Biochemist: We start with a nanobody designed against a STAS/SEC14 domain-containing protein from a Methylocystaceae bacterium.

The target is: MIILDTDFAPWEGERPTGRVQFSVYDEQVLKYNISGCVDKTLLDVYGSIHEPALQKIKQNGGSWYALFVFKNVTEVTDEALDAIYHYLTALKEKQLLSQYSALVFPNEITISKDKQLAFIECFNKAGASCKSFDRESVALDWLFSCSLS

The starting binder is: QVQLVESGGGLVQAGDSLRLACAASGITVIRYRTGWFRQAPGKEREYIARIGIFGGRTYYADSVKGRYTISRDNAKNTAYLQMNSLKPEDTANYYCAAGKYGYNAELSSQYDYWGQGTQVTVSS

Predicted starting complex, target first:
Amino acid sequence: MIILDTDFAPWEGERPTGRVQFSVYDEQVLKYNISGCVDKTLLDVYGSIHEPALQKIKQNGGSWYALFVFKNVTEVTDEALDAIYHYLTALKEKQLLSQYSALVFPNEITISKDKQLAFIECFNKAGASCKSFDRESVALDWLFSCSLS
Amino acid sequence: QVQLVESGGGLVQAGDSLRLACAASGITVIRYRTGWFRQAPGKEREYIARIGIFGGRTYYADSVKGRYTISRDNAKNTAYLQMNSLKPEDTANYYCAAGKYGYNAELSSQYDYWGQGTQVTVSS
């Protein structure tokens, strides 16, 4: 069962066309399925449900690894990239940023390599060790190896 | 080809301790979530404990928290369940299970491989 989904978040005004589904996966991994257009409106909706969920996980003594799967993503705007960086920095200051983040850009994804690198840089500059992969299985293997260190 | 074999069950008195072992072959135990379940006669299978993949964190059902400890020995490819302060209510067939990544690790449906079980009987 998906725990959180931007399509079901309370929201006034025009809703984004993109979507983020977020759930706890195997207790220590937060798994995100991202689709459609990643714009500032999507990030505003996402932030409204995402940070409260992280606070609750932290209060229950949780720590986590992050797995972001860019399934069917058609666009990432420059405004969204700026918003992502500021959001991640705010999470870091609140001790809510995962230490390790894996980004999965499947081979069929249409967003440019420059945009993919910009995503990775947002995480690394905010203080999360971040790598990208073309398959979820390889990303999970990497997160597992990080957990052994 | 994957096999989980439980051992260490038996008849004990209330207050005693037992250590169950789950020897794995065909998989590497550290790469799987290992869970313990039990089933008393006429009752449904009950989740007891698990040890996770990432960081090896342990989780326990309320009925056994504080009395049971799950662990693993990666060199022996074996998971363990240390059971202390045993009660007659703990009498059951105990199963180990191994599963992949999943969303609700307390559900038996989230485990792909199962042992045949080992009986634990606790007399008053």
């Amino acid at each position: 069962m998906i725990i959180l989904d931007t399509d079901f978040a309370p929201w006034e005004g025009e809703r984004p066309t993109g979507r983020v589904q977020f759930s706890v996966y195997d207790e220590q991994v937060l798994k995100y399925n991202i689709s459609g257009c990643v714009d500032k409106t999507l990030l505003d909706v996402y932030g409204s449900i995402h940070e409260p969920a992280l606070q609750k996980i932290k209060q229950n003594g949780g720590s986590w690894y992050a797995l972001f799967v860019f399934k069917n993503v058609t666009e990432v705007t420059d405004e969204a990239l700026d918003a992502i960086y500021h959001y991640l920095t705010a999470l870091k200051e609140k001790q809510l940023l995962s230490q390790y983040s894996a980004l999965v850009f499947p081979n069929e994804i249409t967003i440019s390599k420059d945009k993919q690198l910009a995503f990775i840089e947002c995480f690394n500059k905010a203080g999360a060790s971040c790598k990208s992969f073309d398959r979820e299985s390889v990303a999970l293997d990497w997160l597992f190896s990080c957990s052994l260190s | 080809q994957v096999q989980l074999v439980e051992s260490g069950g038996g008849l004990v008195q209330a207050g005693d301790s037992l250590r169950l072992a789950c020897a794995a072959s065909g998989i590497t135990v550290i790469r799987y979530r290992t869970g313990w379940f039990r089933q008393a006669p006429g009752k449904e299978r009950e989740y007891i404990a698990r040890i996770g993949i990432f960081g090896g964190r342990t989780y326990y059902a309320d009925s056994v928290k504080g009395r049971y400890t799950i662990s693993r020995d990666n060199a022996k490819n074996t998971a363990y369940l240390q059971m202390n302060s045993l009660k007659p209510e703990d009498t059951a067939n105990y199963y180990c299970a191994a599963g992949k990544y999943g969303y609700n690790a307390e559900l038996s449906s989230q485990y792909d491989y199962w042992g045949q079980g080992t009986q634990v009987t606790v007399s008053s």

How does it sit?

Structural biologist: These structures and binding effects may be plausible, but they are computed, not measured. Numbering is sequential along each chain, with no antibody scheme. The binder's CDR2 sets F54 into a largely hydrophobic patch formed by target Q28, V29, Y65, L143, F144 and S147. Binder R31, R33 and R50 pair with target D141, D26 and E27 respectively, while CDR3 lies along target V24 to D26. This is our baseline until a variant improves on it.

Biochemist: Does F54Y, in that hydrophobic patch, compromise recognition of the target?

Structural biologist: Yes, predicted recognition is badly compromised. No reliable pose emerges, but the added hydroxyl may be hard to accommodate among mostly nonpolar side chains.

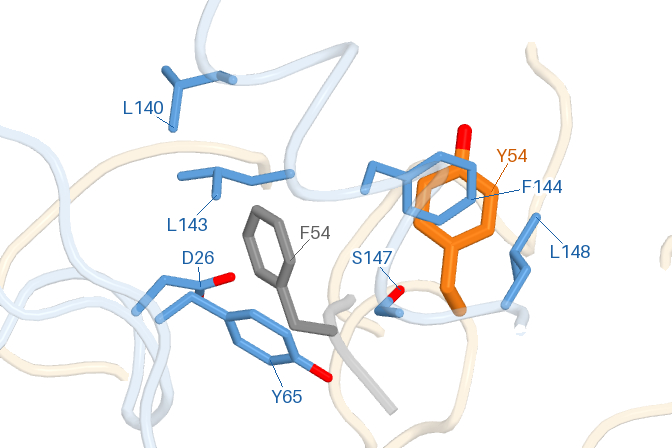
F54Y is overlaid on the baseline pose near target Y65, L143 and F144, with the old side chain gray, the new one orange and target residues blue. Throughout, dashed lines are the polar contacts of just the one model drawn; the description keeps to bonds found in a majority of the models.

Biochemist: Binder Y101 in CDR3 rests against target Y25, D26 and L140. How does Y101F bind compared with the baseline?

Structural biologist: It is predicted to bind more weakly. Its placement is uncertain, so the contacts cannot explain why removing the hydroxyl hurts.

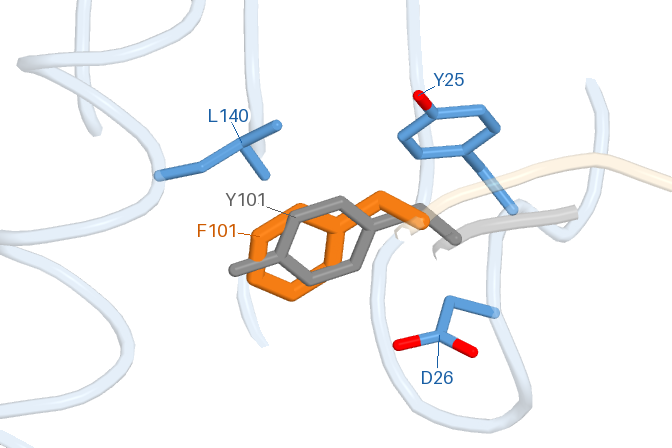
Y101F is shown beside target Y25, D26 and L140.

Biochemist: Binder R50 in CDR2 forms a salt bridge with target E27. Does R50P do anything to binding at all?

Structural biologist: Yes, it greatly weakens predicted binding, leaving no dependable pose. Proline cannot supply the charge and may also distort the backbone.

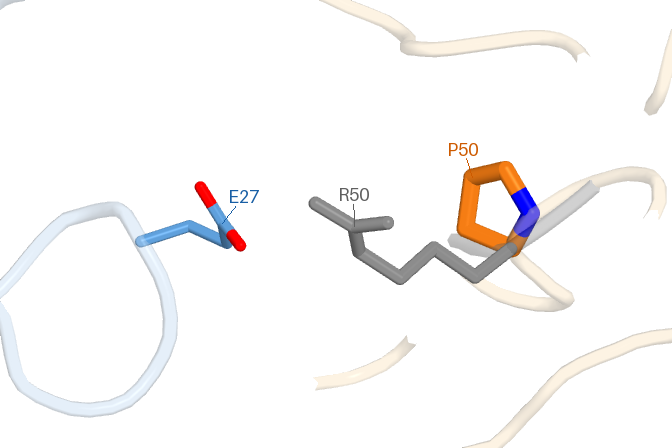
R50P is overlaid on the baseline pose beside target E27.

Biochemist: R33K/Y101R changes the CDR1 partner of target D26 and the ring against target Y25 and L140. Does it strengthen the binder's hold?

Structural biologist: No, modelled binding gets far weaker, and the pose is unresolved. Lysine might reach the aspartate poorly, or arginine might suit the nonpolar contact badly; I cannot separate them.

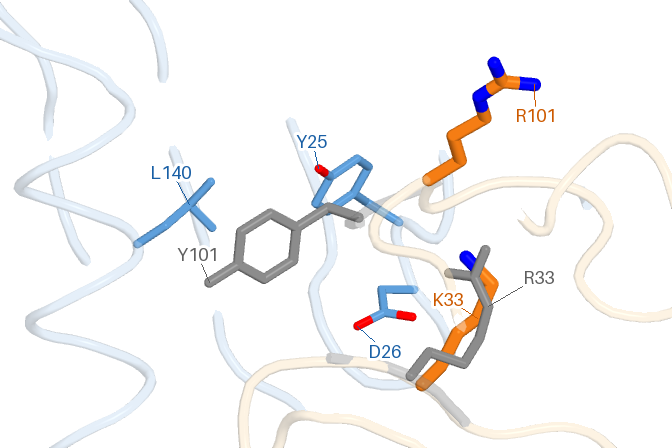
R33K/Y101R is shown with target Y25, D26 and L140.

Biochemist: Binder R31 in CDR1 pairs with target D141 and leans on target F144. Which binds more strongly, R31N/Y101R or the baseline?

Structural biologist: The baseline, by a wide predicted margin. The variant has no trustworthy pose. Y101R is again a suspect, but asparagine also gives up the charge needed for a salt bridge.

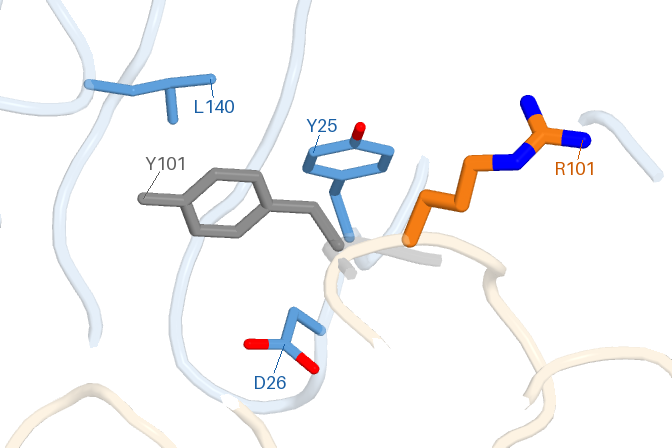
Y101R is overlaid on the baseline pose near target Y25, D26 and L140.

Biochemist: Binder R57 in CDR2 touches target Q28 and hydrogen-bonds to target S63 and the G61 backbone. Does R50K/R57S, which also changes the partner of target E27, compromise recognition?

Structural biologist: Yes, severely in the prediction, with no settled pose. Shortening both arginines may disrupt their polar contacts, though neither swap can be blamed individually.

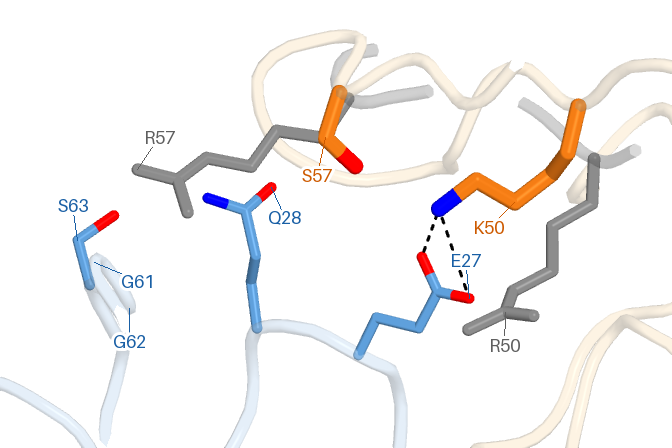
R50K/R57S is shown with target E27, Q28, G61 and S63.

Biochemist: Binder Y103 in CDR3 lies against target V24 and Y25, and binder R33 pairs with target D26. Describe how R33N/Y103L binds relative to the baseline.

Structural biologist: It is expected to bind much more weakly and cannot be placed reliably. Losing the charge facing target D26 is a plausible cause, but the two swaps' effects are entangled.

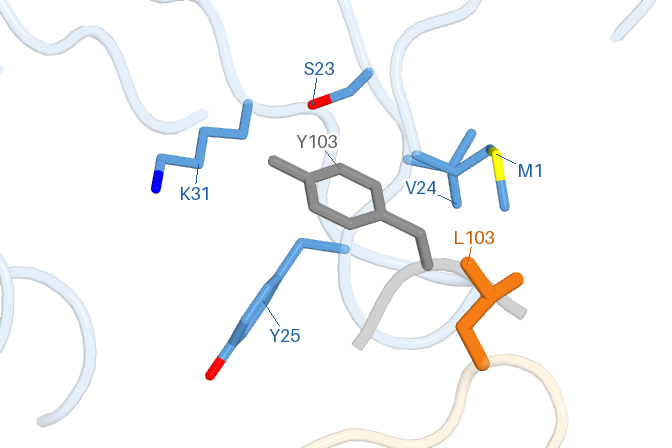
Y103L is shown near target M1, V24 and Y25.

Biochemist: Binder I30 in CDR1 touches target F144, while binder R57 reaches target Q28, G61 and S63. Does I30M/R57V do anything to binding?

Structural biologist: Not really, it is predicted to be about neutral, so the baseline stays. Binder M30 touches target F144 and L148, while V57 loses the hydrogen bonds and only grazes target Q28. Either those bonds matter little or methionine compensates.

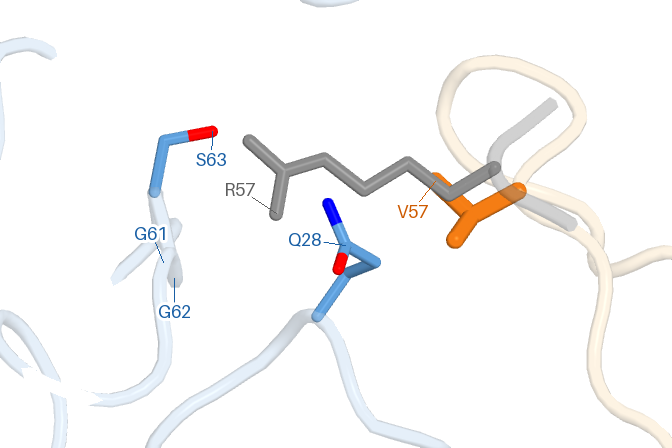
R57V is shown near target Q28, G61 and S63.

Biochemist: Binder Y59 in CDR2 rests on target E27. Does F54Y/Y59M, which also alters the ring in the hydrophobic patch, strengthen the hold?

Structural biologist: No, computed binding gets weaker. The drop is smaller than with F54Y alone, but without a credible pose I cannot say why methionine would soften it.

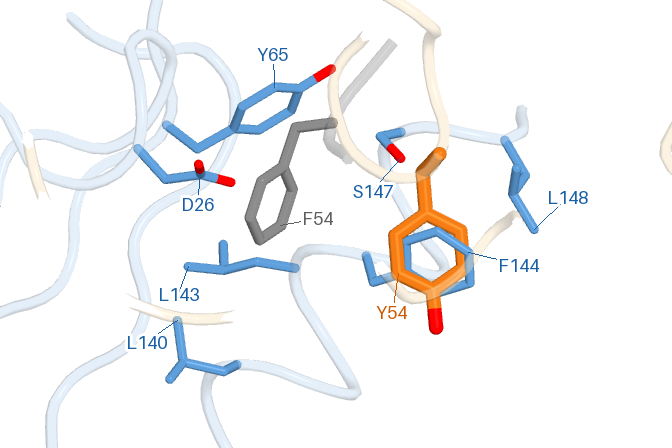
F54Y is overlaid on the baseline pose near target Y65, L143 and F144.

Biochemist: F54L puts leucine where the ring meets target V29, Y65 and F144. Rank it against the baseline.

Structural biologist: The baseline is predicted to bind far more strongly, and the variant's placement is unclear. With tyrosine also faring poorly, the patch seems to need phenylalanine's size and shape as well as its nonpolar character.

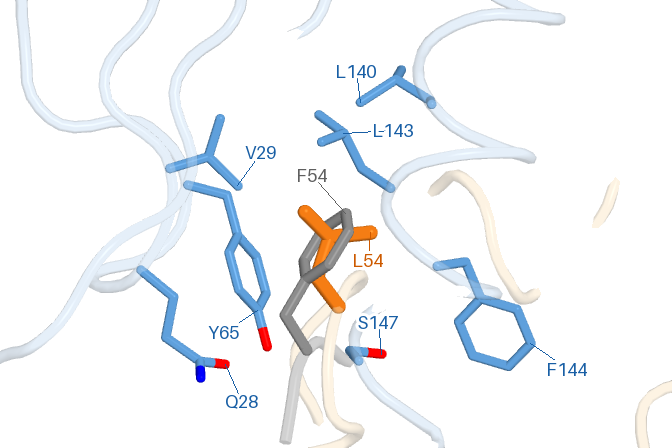
F54L is shown among target V29, Y65, L143 and F144.

Biochemist: I30R/Y101R replaces side chains touching target F144 and target Y25, D26 and L140, respectively. Does it compromise recognition?

Structural biologist: Yes, predicted recognition suffers greatly, and no convincing pose remains. Every variant with Y101R fares badly, suggesting that a long, charged side chain is unwelcome there, although that swap never appears alone.

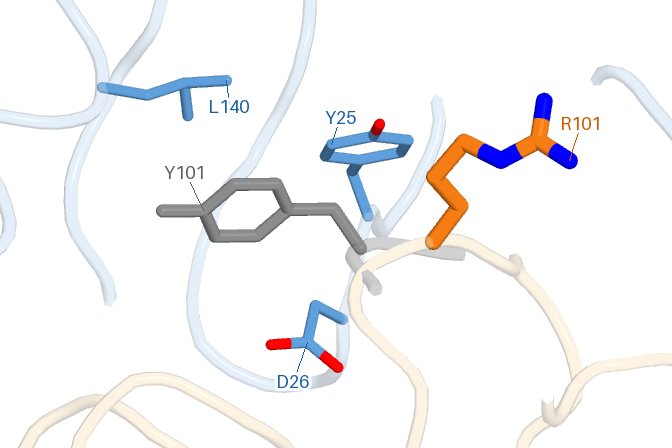
Y101R is overlaid on the baseline pose beside target Y25, D26 and L140.

Biochemist: Binder G52 in CDR2 makes no steady contact, while binder Y101 meets target Y25, D26 and L140. How does G52N/Y101I compare with the baseline?

Structural biologist: It binds more tightly in the prediction and becomes the baseline. Binder N52 hydrogen-bonds to target E27 and the D26 backbone. I101 keeps the tyrosine's partners and adds target V29, and binder G102 gains another hydrogen bond to target D26. Meanwhile, binder R50 keeps only its salt bridge, and Y103 leaves target V24 and Y25. Better bonding to the acidic loop and a snugger nonpolar fit could both contribute.

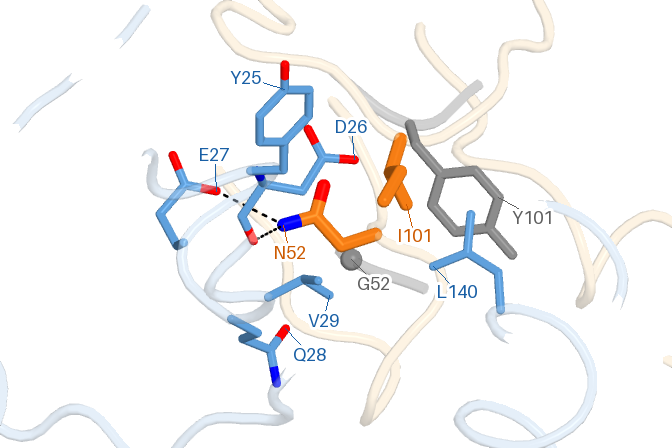
G52N/Y101I is shown with target Y25, D26, E27, V29 and L140.

Biochemist: Binder Y103 now rests on target M1. Does Y103F affect binding at all?

Structural biologist: Yes, it weakens modelled binding. F103 touches target M1 and Y25, but binder I101 loses target L140. The new ring contact may come at its neighbour's expense.

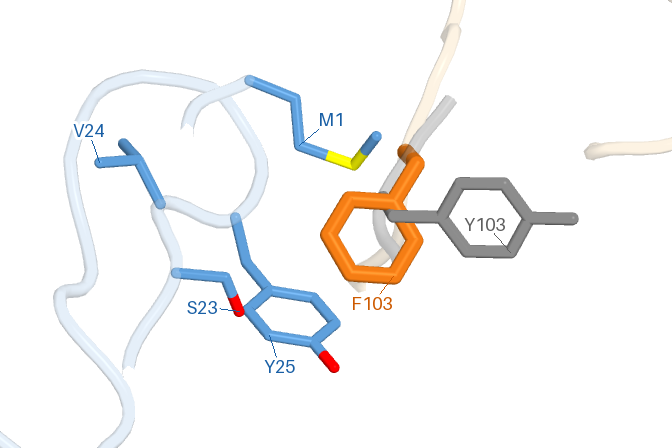
Y103F is shown near target M1, V24 and Y25.

Biochemist: Binder R57 now just lies against target Q28, and G102 in CDR3 bonds to target D26 through its backbone. Does R57G/G102A strengthen the hold?

Structural biologist: No, predicted binding gets weaker. A102 keeps the hydrogen bonds and binder Y103 gains target Y25, but G57 makes no lasting contact, and binder F54 loses a backbone hydrogen bond to target Q28. A loosened CDR2 might be responsible, though alanine could contribute.

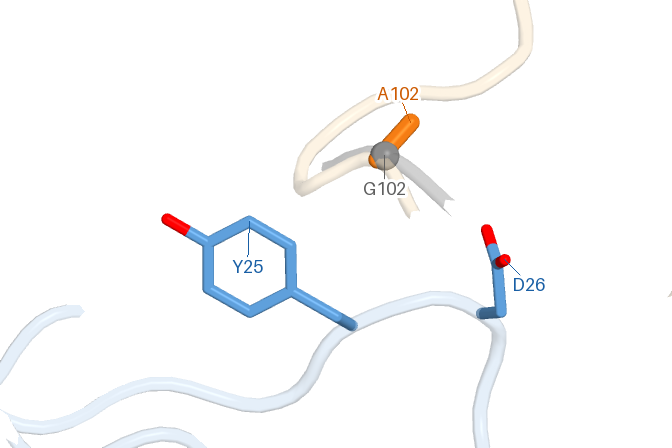
G102A is shown beside target Y25 and D26.

Biochemist: R31H/R50K changes the binder's salt-bridge partners for target D141 and E27. Which binds more strongly, variant or baseline?

Structural biologist: The baseline is computed to be far stronger, and the variant has no reliable pose. Histidine is shorter than arginine and mostly neutral, so, like asparagine earlier, it may serve target D141 poorly. The lysine's share is unknown.

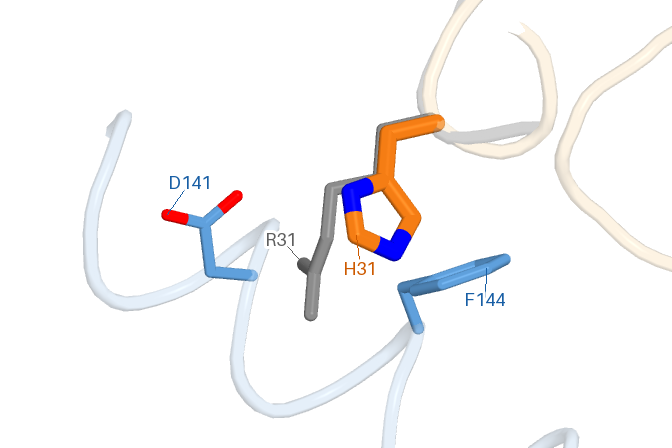
R31H is overlaid on the baseline pose near target D141 and F144.

Biochemist: Y103L alone replaces the ring resting on target M1. Does it compromise recognition?

Structural biologist: No, predicted recognition improves, and this becomes the baseline. L103 touches target M1 and Y25, as phenylalanine does, but binder I101 keeps target L140. Leucine may fit without displacing its neighbour. This also casts suspicion on R33N in the earlier pair, although the baseline differs.

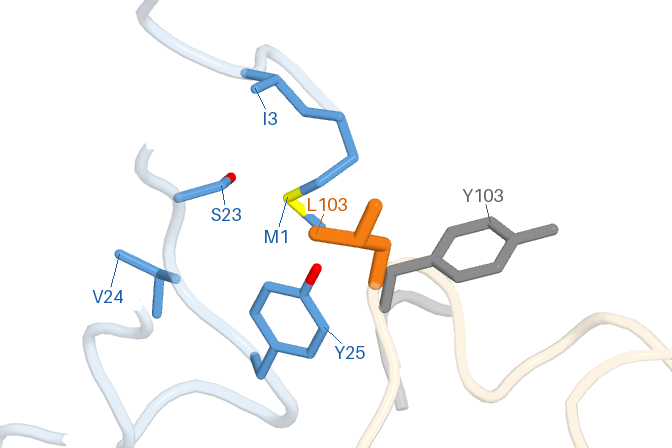
Y103L is shown with target M1, I3 and Y25.

Biochemist: Binder K100 in CDR3 only brushes target D26 and D141, while binder R50 pairs with target E27. Describe how R50K/K100R binds compared with the baseline.

Structural biologist: It is predicted to bind more tightly, and both swaps are kept. K50 bridges to target D26 and E27, while R100 lies on target L140 and pairs with D141. Binder I101 loses its contact with target D26. The added salt bridges probably help, though neither swap is isolated. Evidently R50K can be tolerated, depending on its company.

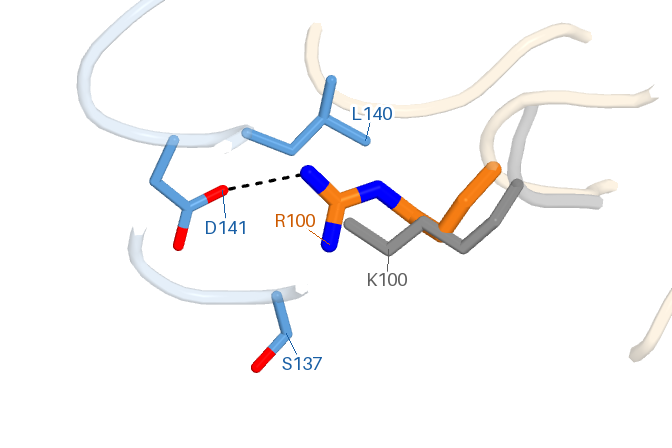
K100R is shown near target S137, L140 and D141.

Biochemist: Which design comes out best overall?

Structural biologist: That one, carrying R50K/G52N/K100R/Y101I/Y103L. It is predicted to bind far better than the start, with a confidently modelled interface.

Its sequence is: QVQLVESGGGLVQAGDSLRLACAASGITVIRYRTGWFRQAPGKEREYIAKINIFGGRTYYADSVKGRYTISRDNAKNTAYLQMNSLKPEDTANYYCAAGRIGLNAELSSQYDYWGQGTQVTVSS

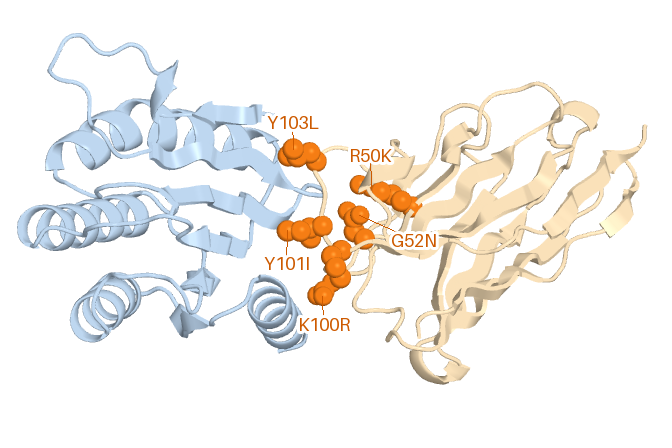
The final complex shows the target in pale blue and the binder in pale orange, with side chains that differ from the start as orange spheres.

Biochemist: So what does this target want from a binder?

Structural biologist: The predictions favor a hydrophobic anchor flanked by well-placed positive charges. The clearest preference is phenylalanine at binder position 54, with I30 and I53 alongside it on target F144. The target's acidic D26 and E27 loop is held by binder R33 and K50, with hydrogen bonds from N52 and the G102 backbone. On the target's helix, D141 pairs with binder R31 and R100. Aliphatic side chains suit CDR3 around target Y25: leucine at binder position 103 and, at least together with N52, isoleucine at 101.

The predictions argue against tyrosine or leucine at binder position 54, proline at 50, and phenylalanine at 101 or 103. Less certainly, because the evidence comes from paired swaps, they favor keeping binder R31 and R33 and avoiding arginine at 101.